# Reviewing a minibinder for a Clostridioides single-stranded DNA-binding protein

A lone tryptophan marks the binding site on this target, a single-stranded DNA-binding protein from Clostridioides. It sits on a surface made largely of strands, where tyrosines and aliphatic side chains mix with lysines and arginines.

Target sequence: MRDTGINKIHIVGTLLDEFKYSNKFIINKLHDTKKCSEELFFENQIKIVTNNNGNIMNILINGKLLSKFGKGDKVNIYGQVRSRYIDDNNHKKMLFYIYVLDIYKSDNEKDTNIAELEGYITSDSIYKITNNNGAVYSNILKIHRYYKKTDYIPIVAWGINATTLSNLKEGTKLRIIGEFRNREYKTIKDNFKNTKMAYEVSIISIEKIQKNN

Starting binder, 93 residues: DDDDDDDDDEKQLKFALVYAAIQFAYFYPDDDEIEFNGDSKPTEEQLEILRKIIKDNPDSDLEDLAEALVDNLGDKASESQLVSLAIEFLRNR

This is the structural model for those sequences.
Amino acid sequence: MRDTGINKIHIVGTLLDEFKYSNKFIINKLHDTKKCSEELFFENQIKIVTNNNGNIMNILINGKLLSKFGKGDKVNIYGQVRSRYIDDNNHKKMLFYIYVLDIYKSDNEKDTNIAELEGYITSDSIYKITNNNGAVYSNILKIHRYYKKTDYIPIVAWGINATTLSNLKEGTKLRIIGEFRNREYKTIKDNFKNTKMAYEVSIISIEKIQKNN
Amino acid sequence: DDDDDDDDDEKQLKFALVYAAIQFAYFYPDDDEIEFNGDSKPTEEQLEILRKIIKDNPDSDLEDLAEALVDNLGDKASESQLVSLAIEFLRNR
């Protein structure tokens, strides 16, 4: 029996756009059409302003959860941090998003960005001491879902948390509290500047460490 | 909800690891001391392929770099070697 992990995120933020149809999910296309349907999924972006400046996250929602939500609405969202790998005609892409489980309008709540994740680390961690006497650690957290799905979530830790994680073996199960964030980077392509986003969960605290037997 | 093709977890993990390594190397570029253990050390053949990728992709974003590495080295290197190659890529760019 497959061991599933914890994947919870609570965000409060502001919708940046109207919800638009997303073609990221196609369901039941190989079954009897009377008993199968293609679920309609919609996407948007949400801006979350915390002590660490603004973050803009992708959100994905089943249309049956939609009501009157629009650009500029402040919303409370409970969901999951998910990854999706796409291999499409010589283009490989990793999408990172919040899969919405519950959404409602929010009144006067402070913006929030708290994820609770539990999964397994890989052997391919990166750890170093920065020039400013800090430590930084990077790895992938593998979070198993029902239906044989796995989310592959980049995690970053700092300071004592980084040092603690650097001592762990592959296959260790971690439970963490963190912030799902993006980091902006710039590229130059044909003398044209572009702004791109990189996604990660920045670890606030390590709640549980369970070593392999 | 299982709408992916028959992609195996190995391909997804491999791409995710390379992507995370490239992001790490991009945001923390000032470390001159990189220690590769024996199992993660790239071979000379792998490094030659890497040099060609760098030459052919001077303006790529991080996702394009990850794709180029996985496409050209994914079947020729272990996951640990791919992570090492991703870090080396950005040091020599």

All structures and outcomes here were computed, so each verdict is a prediction and none is a measurement.

At the start, binder helix 1 lay across the target's strands, and Y28, just beyond its end, rested against target W158. Helix 3 met the region around target K92, while helix 4 met target D124 and I126. Each trial added mutations to the parent sequence, meaning the best design up to that point.

## Trial 1: D3→E, A16→Q, Y26→F

For the D3→E, A16→Q, Y26→F variant, binding was expected to be weaker than the parent sequence's. In helix 1, Q16 gained hydrogen bonds to target S83 and the Y152 backbone but gave up alanine's contact with target I140, possibly a poor exchange. F26 still lay against target Y185, and E3, near the N-terminus, found no lasting partner.

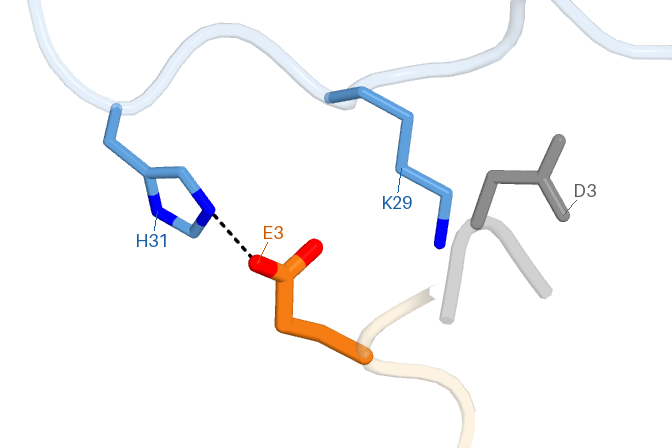
D3→E near target K29 and H31, with the old binder laid onto the new pose, the old side chain gray, the new one orange and target residues blue. Each close-up shows one of several predicted models, with close polar atoms joined by dashes; the text goes by what most predictions agree on, which may be fewer bonds.

## Trial 2: D61→E, E63→W

Upon D61→E and E63→W, the complex was predicted to form less readily. Loop residue E61 kept the salt bridge to target K196 but left T187. In helix 3, W63 leaned on target M94, replacing glutamate's contact with K93 and hydrogen bond to the M94 backbone. Either mutation could have been responsible.

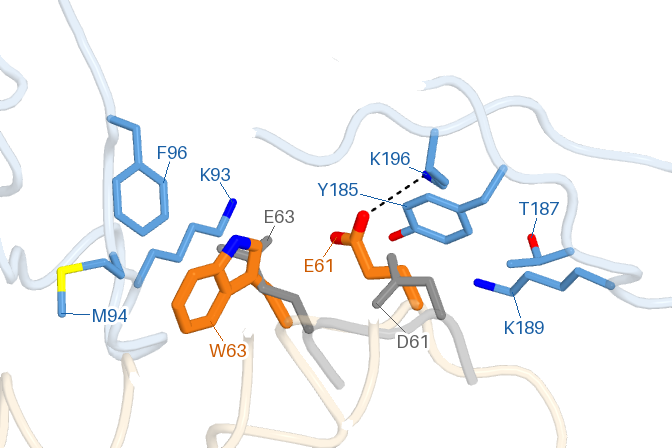
D61→E and E63→W with target K93, M94, T187 and K196.

## Trial 3: E33→N, E35→Q, E67→S

With E33→N, E35→Q and E67→S in place, the binder was predicted to bind better, and it became the parent sequence. Loop residue Q35 settled against target Y127 and formed a backbone-to-backbone hydrogen bond with it, while N33 only grazed that strand. In helix 3, S67 kept the hydrogen bond to the target K92 backbone. Removing charges from an acidic loop may have helped it lie along the strand.

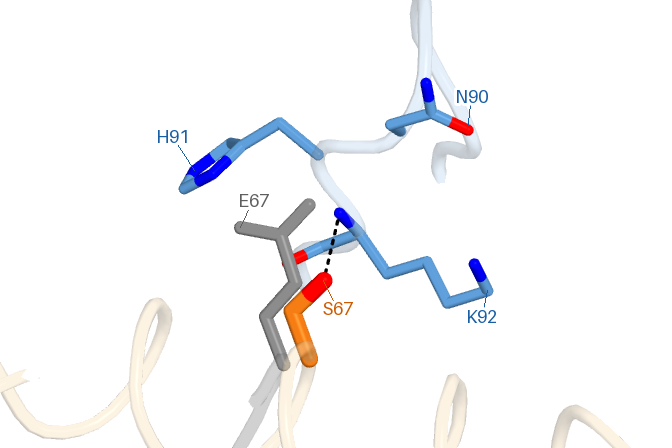
E67→S beside target N90, H91 and K92.

## Trial 4: L17→F, N33→V, D64→K

The L17→F, N33→V, D64→K variant was expected to bind more weakly than the parent sequence. In helix 3, K64 replaced a salt bridge to target K189 with a nearby positive charge, a likely penalty. In helix 1, F17 stayed on target I140 but traded T122 and D124 for S123 and I126. V33 remained peripheral.

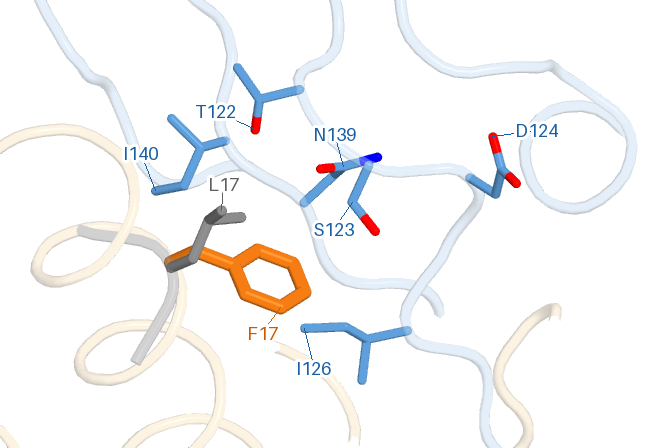
L17→F among target T122, S123, D124, I126 and I140.

## Trial 5: Q12→W, F24→L, E63→D

Upon Q12→W, F24→L and E63→D, the modelled complex formed far less readily. In helix 1, W12 lost target Y152 and the smaller L24 no longer reached target K128. D63 withdrew from target K93. Contact thinned at every mutated position, which may explain the size of the drop.

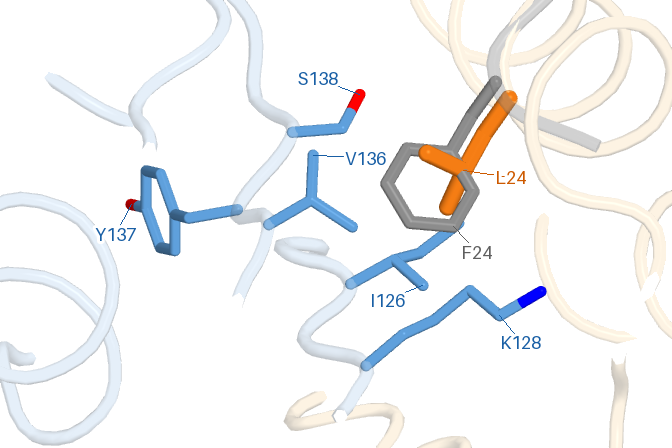
F24→L with target I126, K128, V136 and S138.

## Trial 6: A16→Q, D32→E, E63→G

With A16→Q, D32→E and E63→G, predicted binding was worse. Q16 again exchanged target I140 for a hydrogen bond to S83, and neither E32 nor G63 held a stable contact. The binder shifted, taking its F15 away from target K92, K93 and M94. Both Q16 variants had now fallen short, suggesting that this position suited a small side chain, although neither tested it alone.

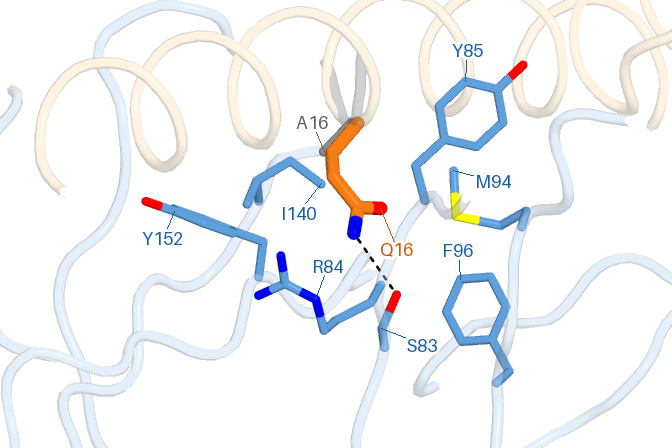
A16→Q among target S83, M94, I140 and Y152.

## Trial 7: L17→F, F27→M

For the L17→F, F27→M variant, expected binding was far weaker than the parent sequence's. At the end of helix 1, the F27 ring had spanned target R183, E184, Y185 and A198, whereas methionine touched only R183. Losing that broad, flat surface was probably costly, though F17 also lost target T122.

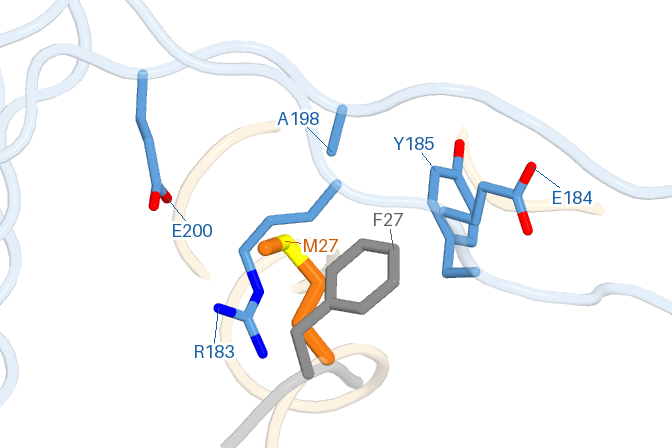
F27→M with target R183, E184, Y185 and A198.

## Trial 8: F24→H, D30→N

Upon F24→H and D30→N, the complex was computed to form less readily. H24 kept phenylalanine's neighbours and added a hydrogen bond to target S138, while loop residue N30 lost a backbone hydrogen bond to target K128. That loss may have mattered, as may the cost of stripping water from a polar ring beside target I126 and V136.

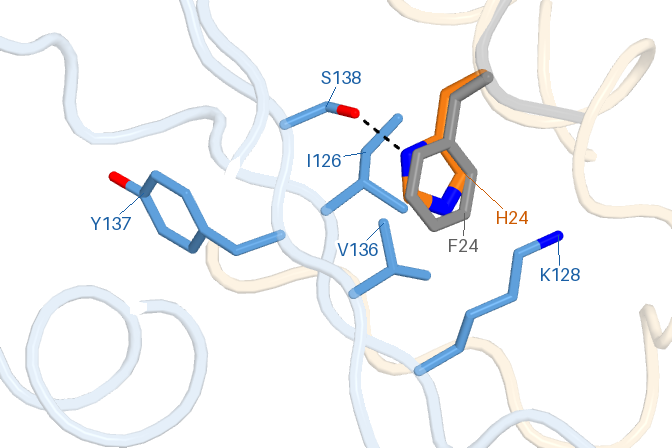
F24→H beside target I126, K128, V136 and S138.

## Trial 9: Q12→A, N37→G

With Q12→A and N37→G in place, modelled binding improved, and both mutations were carried forward. Alanine was enough to keep contact with target Y85 and Y152. In the loop, G37 gave up asparagine's side-chain hydrogen bonds but stayed paired with the target S125 backbone, and binder G38 newly paired with target S123. Glycine's flexibility may have allowed this backbone pairing to extend.

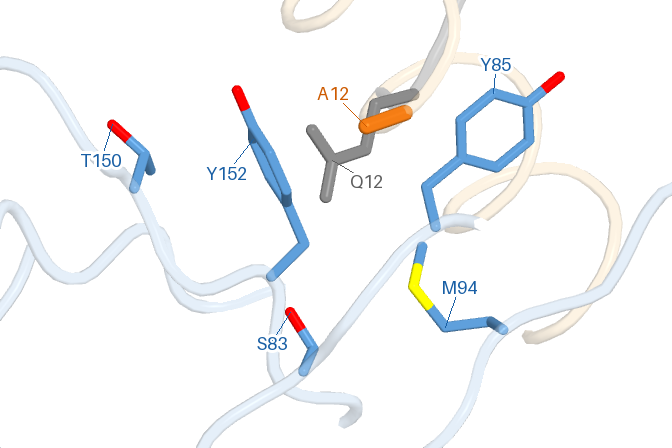
Q12→A near target Y85 and Y152.

## Trial 10: Q23→K, Y28→E, E63→L

For the Q23→K, Y28→E, E63→L variant, binding was expected to be on par with the parent sequence, which was retained. In helix 1, K23 formed a salt bridge with target E200 but sat near the like-charged R183. E28 lost target W158 and the hydrogen bond to R183, and L63 left target K93. Gains and losses may have cancelled, so this did not show that Y28 was dispensable.

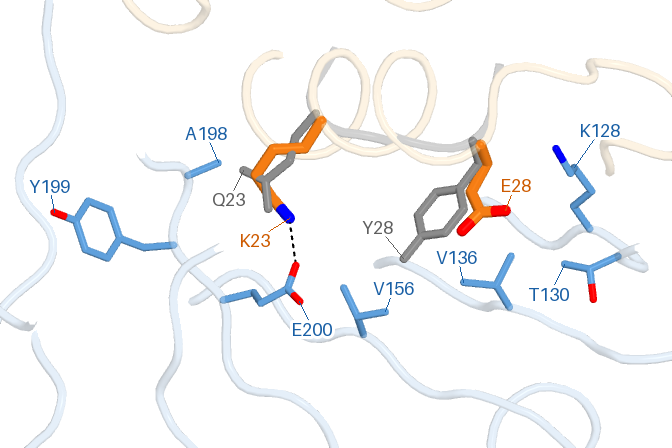
Y28→E and Q23→K with target K128, V136, A198 and E200.

## Trial 11: Q35→K, R91→Y

Upon Q35→K and R91→Y, the complex was predicted to form about as readily, and neither mutation was kept. K35 preserved the pairing with target Y127, consistent with a bond made by the backbone. Binder position 91, in helix 4, had no steady partner with either side chain.

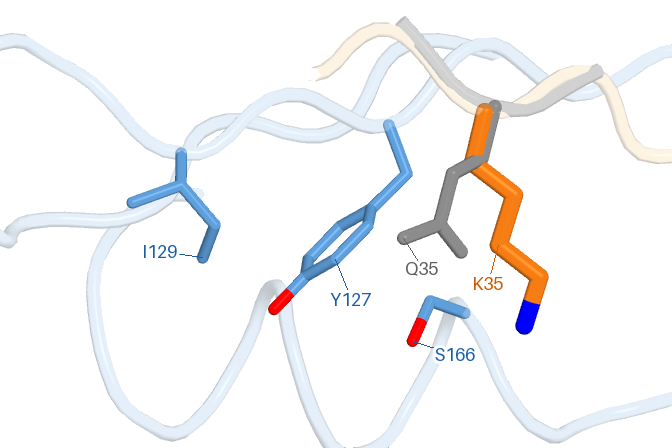
Q35→K near target Y127, I129 and S166.

## Trial 12: A12→W, L13→M

With A12→W and L13→M, the binder was predicted to bind worse. Tryptophan at position 12 again lost target Y152, and binder K11 came away from target Y85. Next door in helix 1, M13 added contacts with target T122 and K142 without rescuing the design. The indole was plausibly too bulky to sit against both tyrosines.

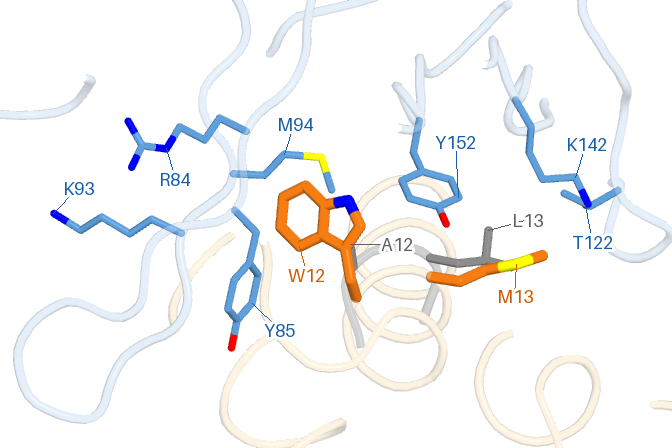
A12→W and L13→M with target Y85, T122, K142 and Y152.

## Trial 13: Q23→R, Q35→R, E63→D

The Q23→R, Q35→R, E63→D variant was expected to bind about as well as the parent sequence, which stayed in place. Like lysine before it, R23 paired with target E200 while approaching R183, so repulsion may have offset attraction. R35 stayed paired with target Y127. D63 held target K93 and bonded to the M94 backbone, and its tolerance here pointed to the helix 1 mutations as the likelier problem in trial 5.

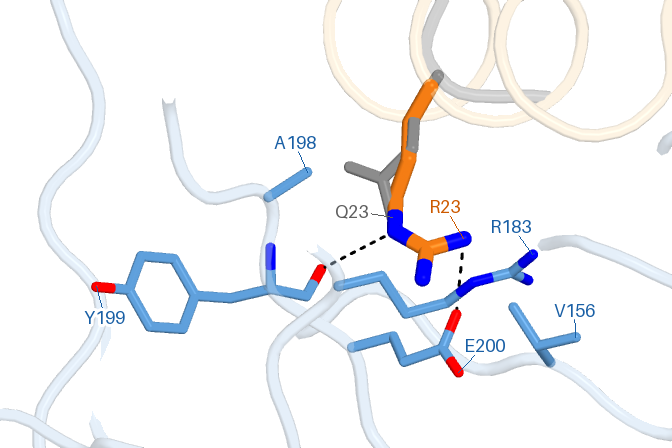
Q23→R among target R183, A198, Y199 and E200.

## Trial 14: D61→S, L62→I

Upon D61→S and L62→I, the modelled complex formed about as readily, leaving the parent sequence unchanged. S61 still touched target K196 but could not form a salt bridge. In helix 3, I62 stayed against target Y185 and added a backbone hydrogen bond to it. Binder D64 also lost its bridge to target K189, suggesting that these charge pairs were not essential.

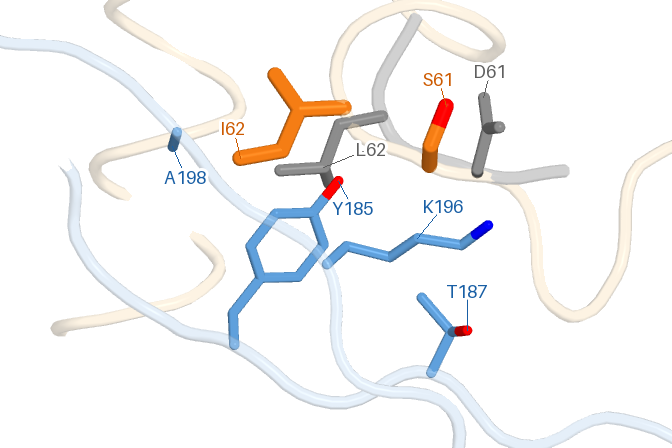
D61→S and L62→I with target Y185, T187 and K196.

## Trial 15: F15→D, Y26→V, V83→I

With F15→D, Y26→V and V83→I in place, computed binding was worse. In helix 1, D15 kept target Y85 and M94 but lost K92 and K93, forming no salt bridge despite the complementary charge. The lysines' hydrocarbon stems may have been better served by a ring. V26 and the helix 4 residue I83 kept their partners.

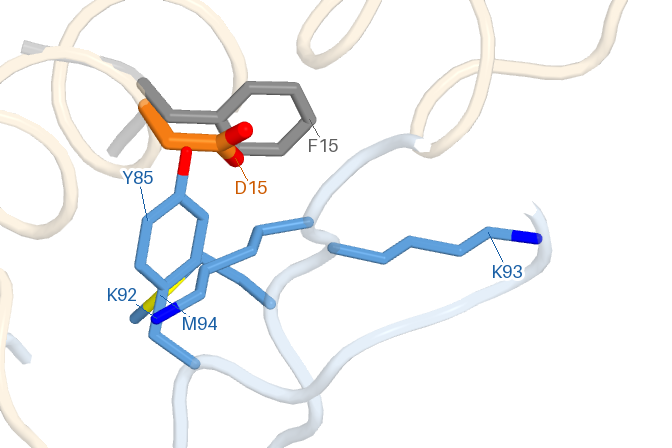
F15→D beside target Y85, K92, K93 and M94.

## Trial 16: S60→D, E63→M, S67→E

For the S60→D, E63→M, S67→E variant, binding was expected to be stronger, and it became the parent sequence. M63 lay against both target K93 and M94, where a flexible, unbranched, nonpolar chain may have fitted well. E67 restored the starting residue and its contact with target H91, while loop residue D60 only brushed target T187. The credit could not be assigned to any one mutation.

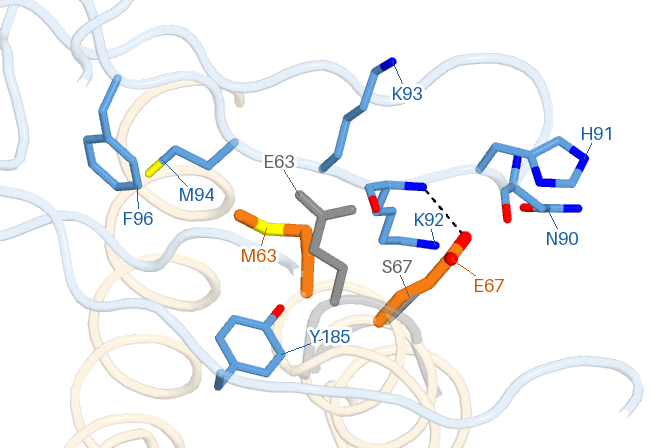
E63→M and S67→E with target H91, K92, K93 and M94.

## Trial 17: L17→M, Y19→A, F24→R

Upon L17→M, Y19→A and F24→R, all in helix 1, the complex was predicted to form far less readily. A19 lost tyrosine's contact with target F96. R24 gained a salt bridge to target D124 and new hydrogen bonds but abandoned K128 and V136. M17 kept leucine's partners, though the binder as a whole moved. The added polar contacts apparently could not replace the aromatic packing.

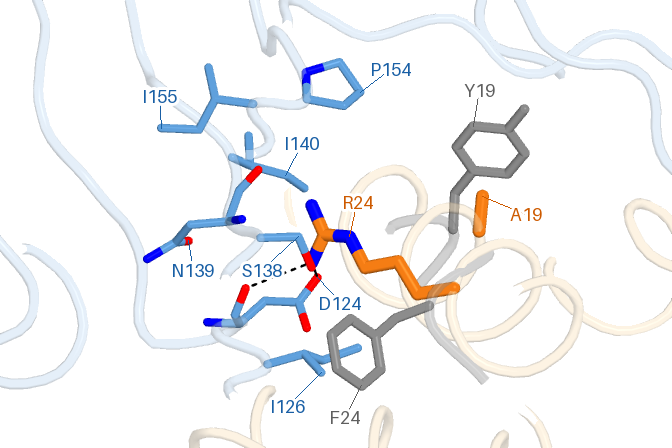
F24→R and Y19→A with target D124, I126, S138 and P154.

## The resulting design

The best design came from trial 16, and its predicted binding was far better than the starting binder's, with a confidently modelled interface. It carried Q12→A, E33→N, E35→Q, N37→G, S60→D and E63→M.

Final sequence: DDDDDDDDDEKALKFALVYAAIQFAYFYPDDDNIQFGGDSKPTEEQLEILRKIIKDNPDDDLMDLAEALVDNLGDKASESQLVSLAIEFLRNR

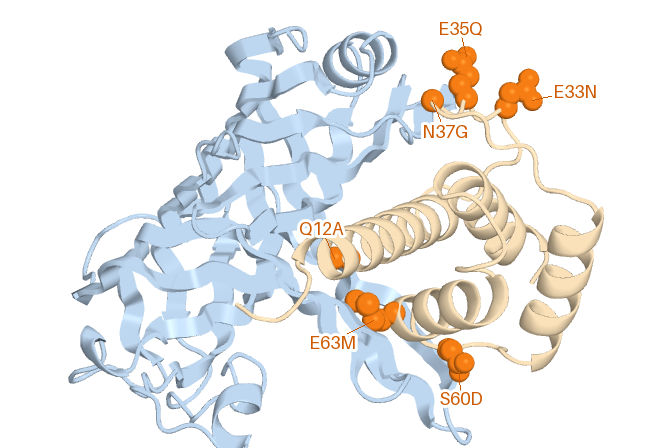
The whole final complex, with the target pale blue, the binder pale orange and side chains that differ from the start as orange spheres.

## What the target wants from a binder

Because mutations always came in groups, the preferences at individual positions are inferences. The predictions favored an aromatic face on helix 1: F15 against target Y85 and K92 to M94, Y19 against target F96, F24 against target I126 and V136, and F27 across target R183, Y185 and A198. Alongside these rings, they favored alanine at binder positions 12 and 16 and leucine at 17.

They also favored backbone pairing of binder residues 35, 37 and 38 with target Y127, S125 and S123, in a less acidic loop with glycine at 37. On helix 3, the preferred combination was methionine at 63 and glutamate at 67, covering target H91 to M94. Binder positions 23, 35 and 62 tolerated substitutions, and even the contact with target W158 was lost in one variant without a net predicted cost.

The predictions argued against replacing the rings at binder positions 15, 19, 24 and 27, adding bulk at 12, 16 or 17, and placing a positive charge at 64 beside target K189. New hydrogen bonds or salt bridges did not rescue designs that gave up the nonpolar fit of helix 1.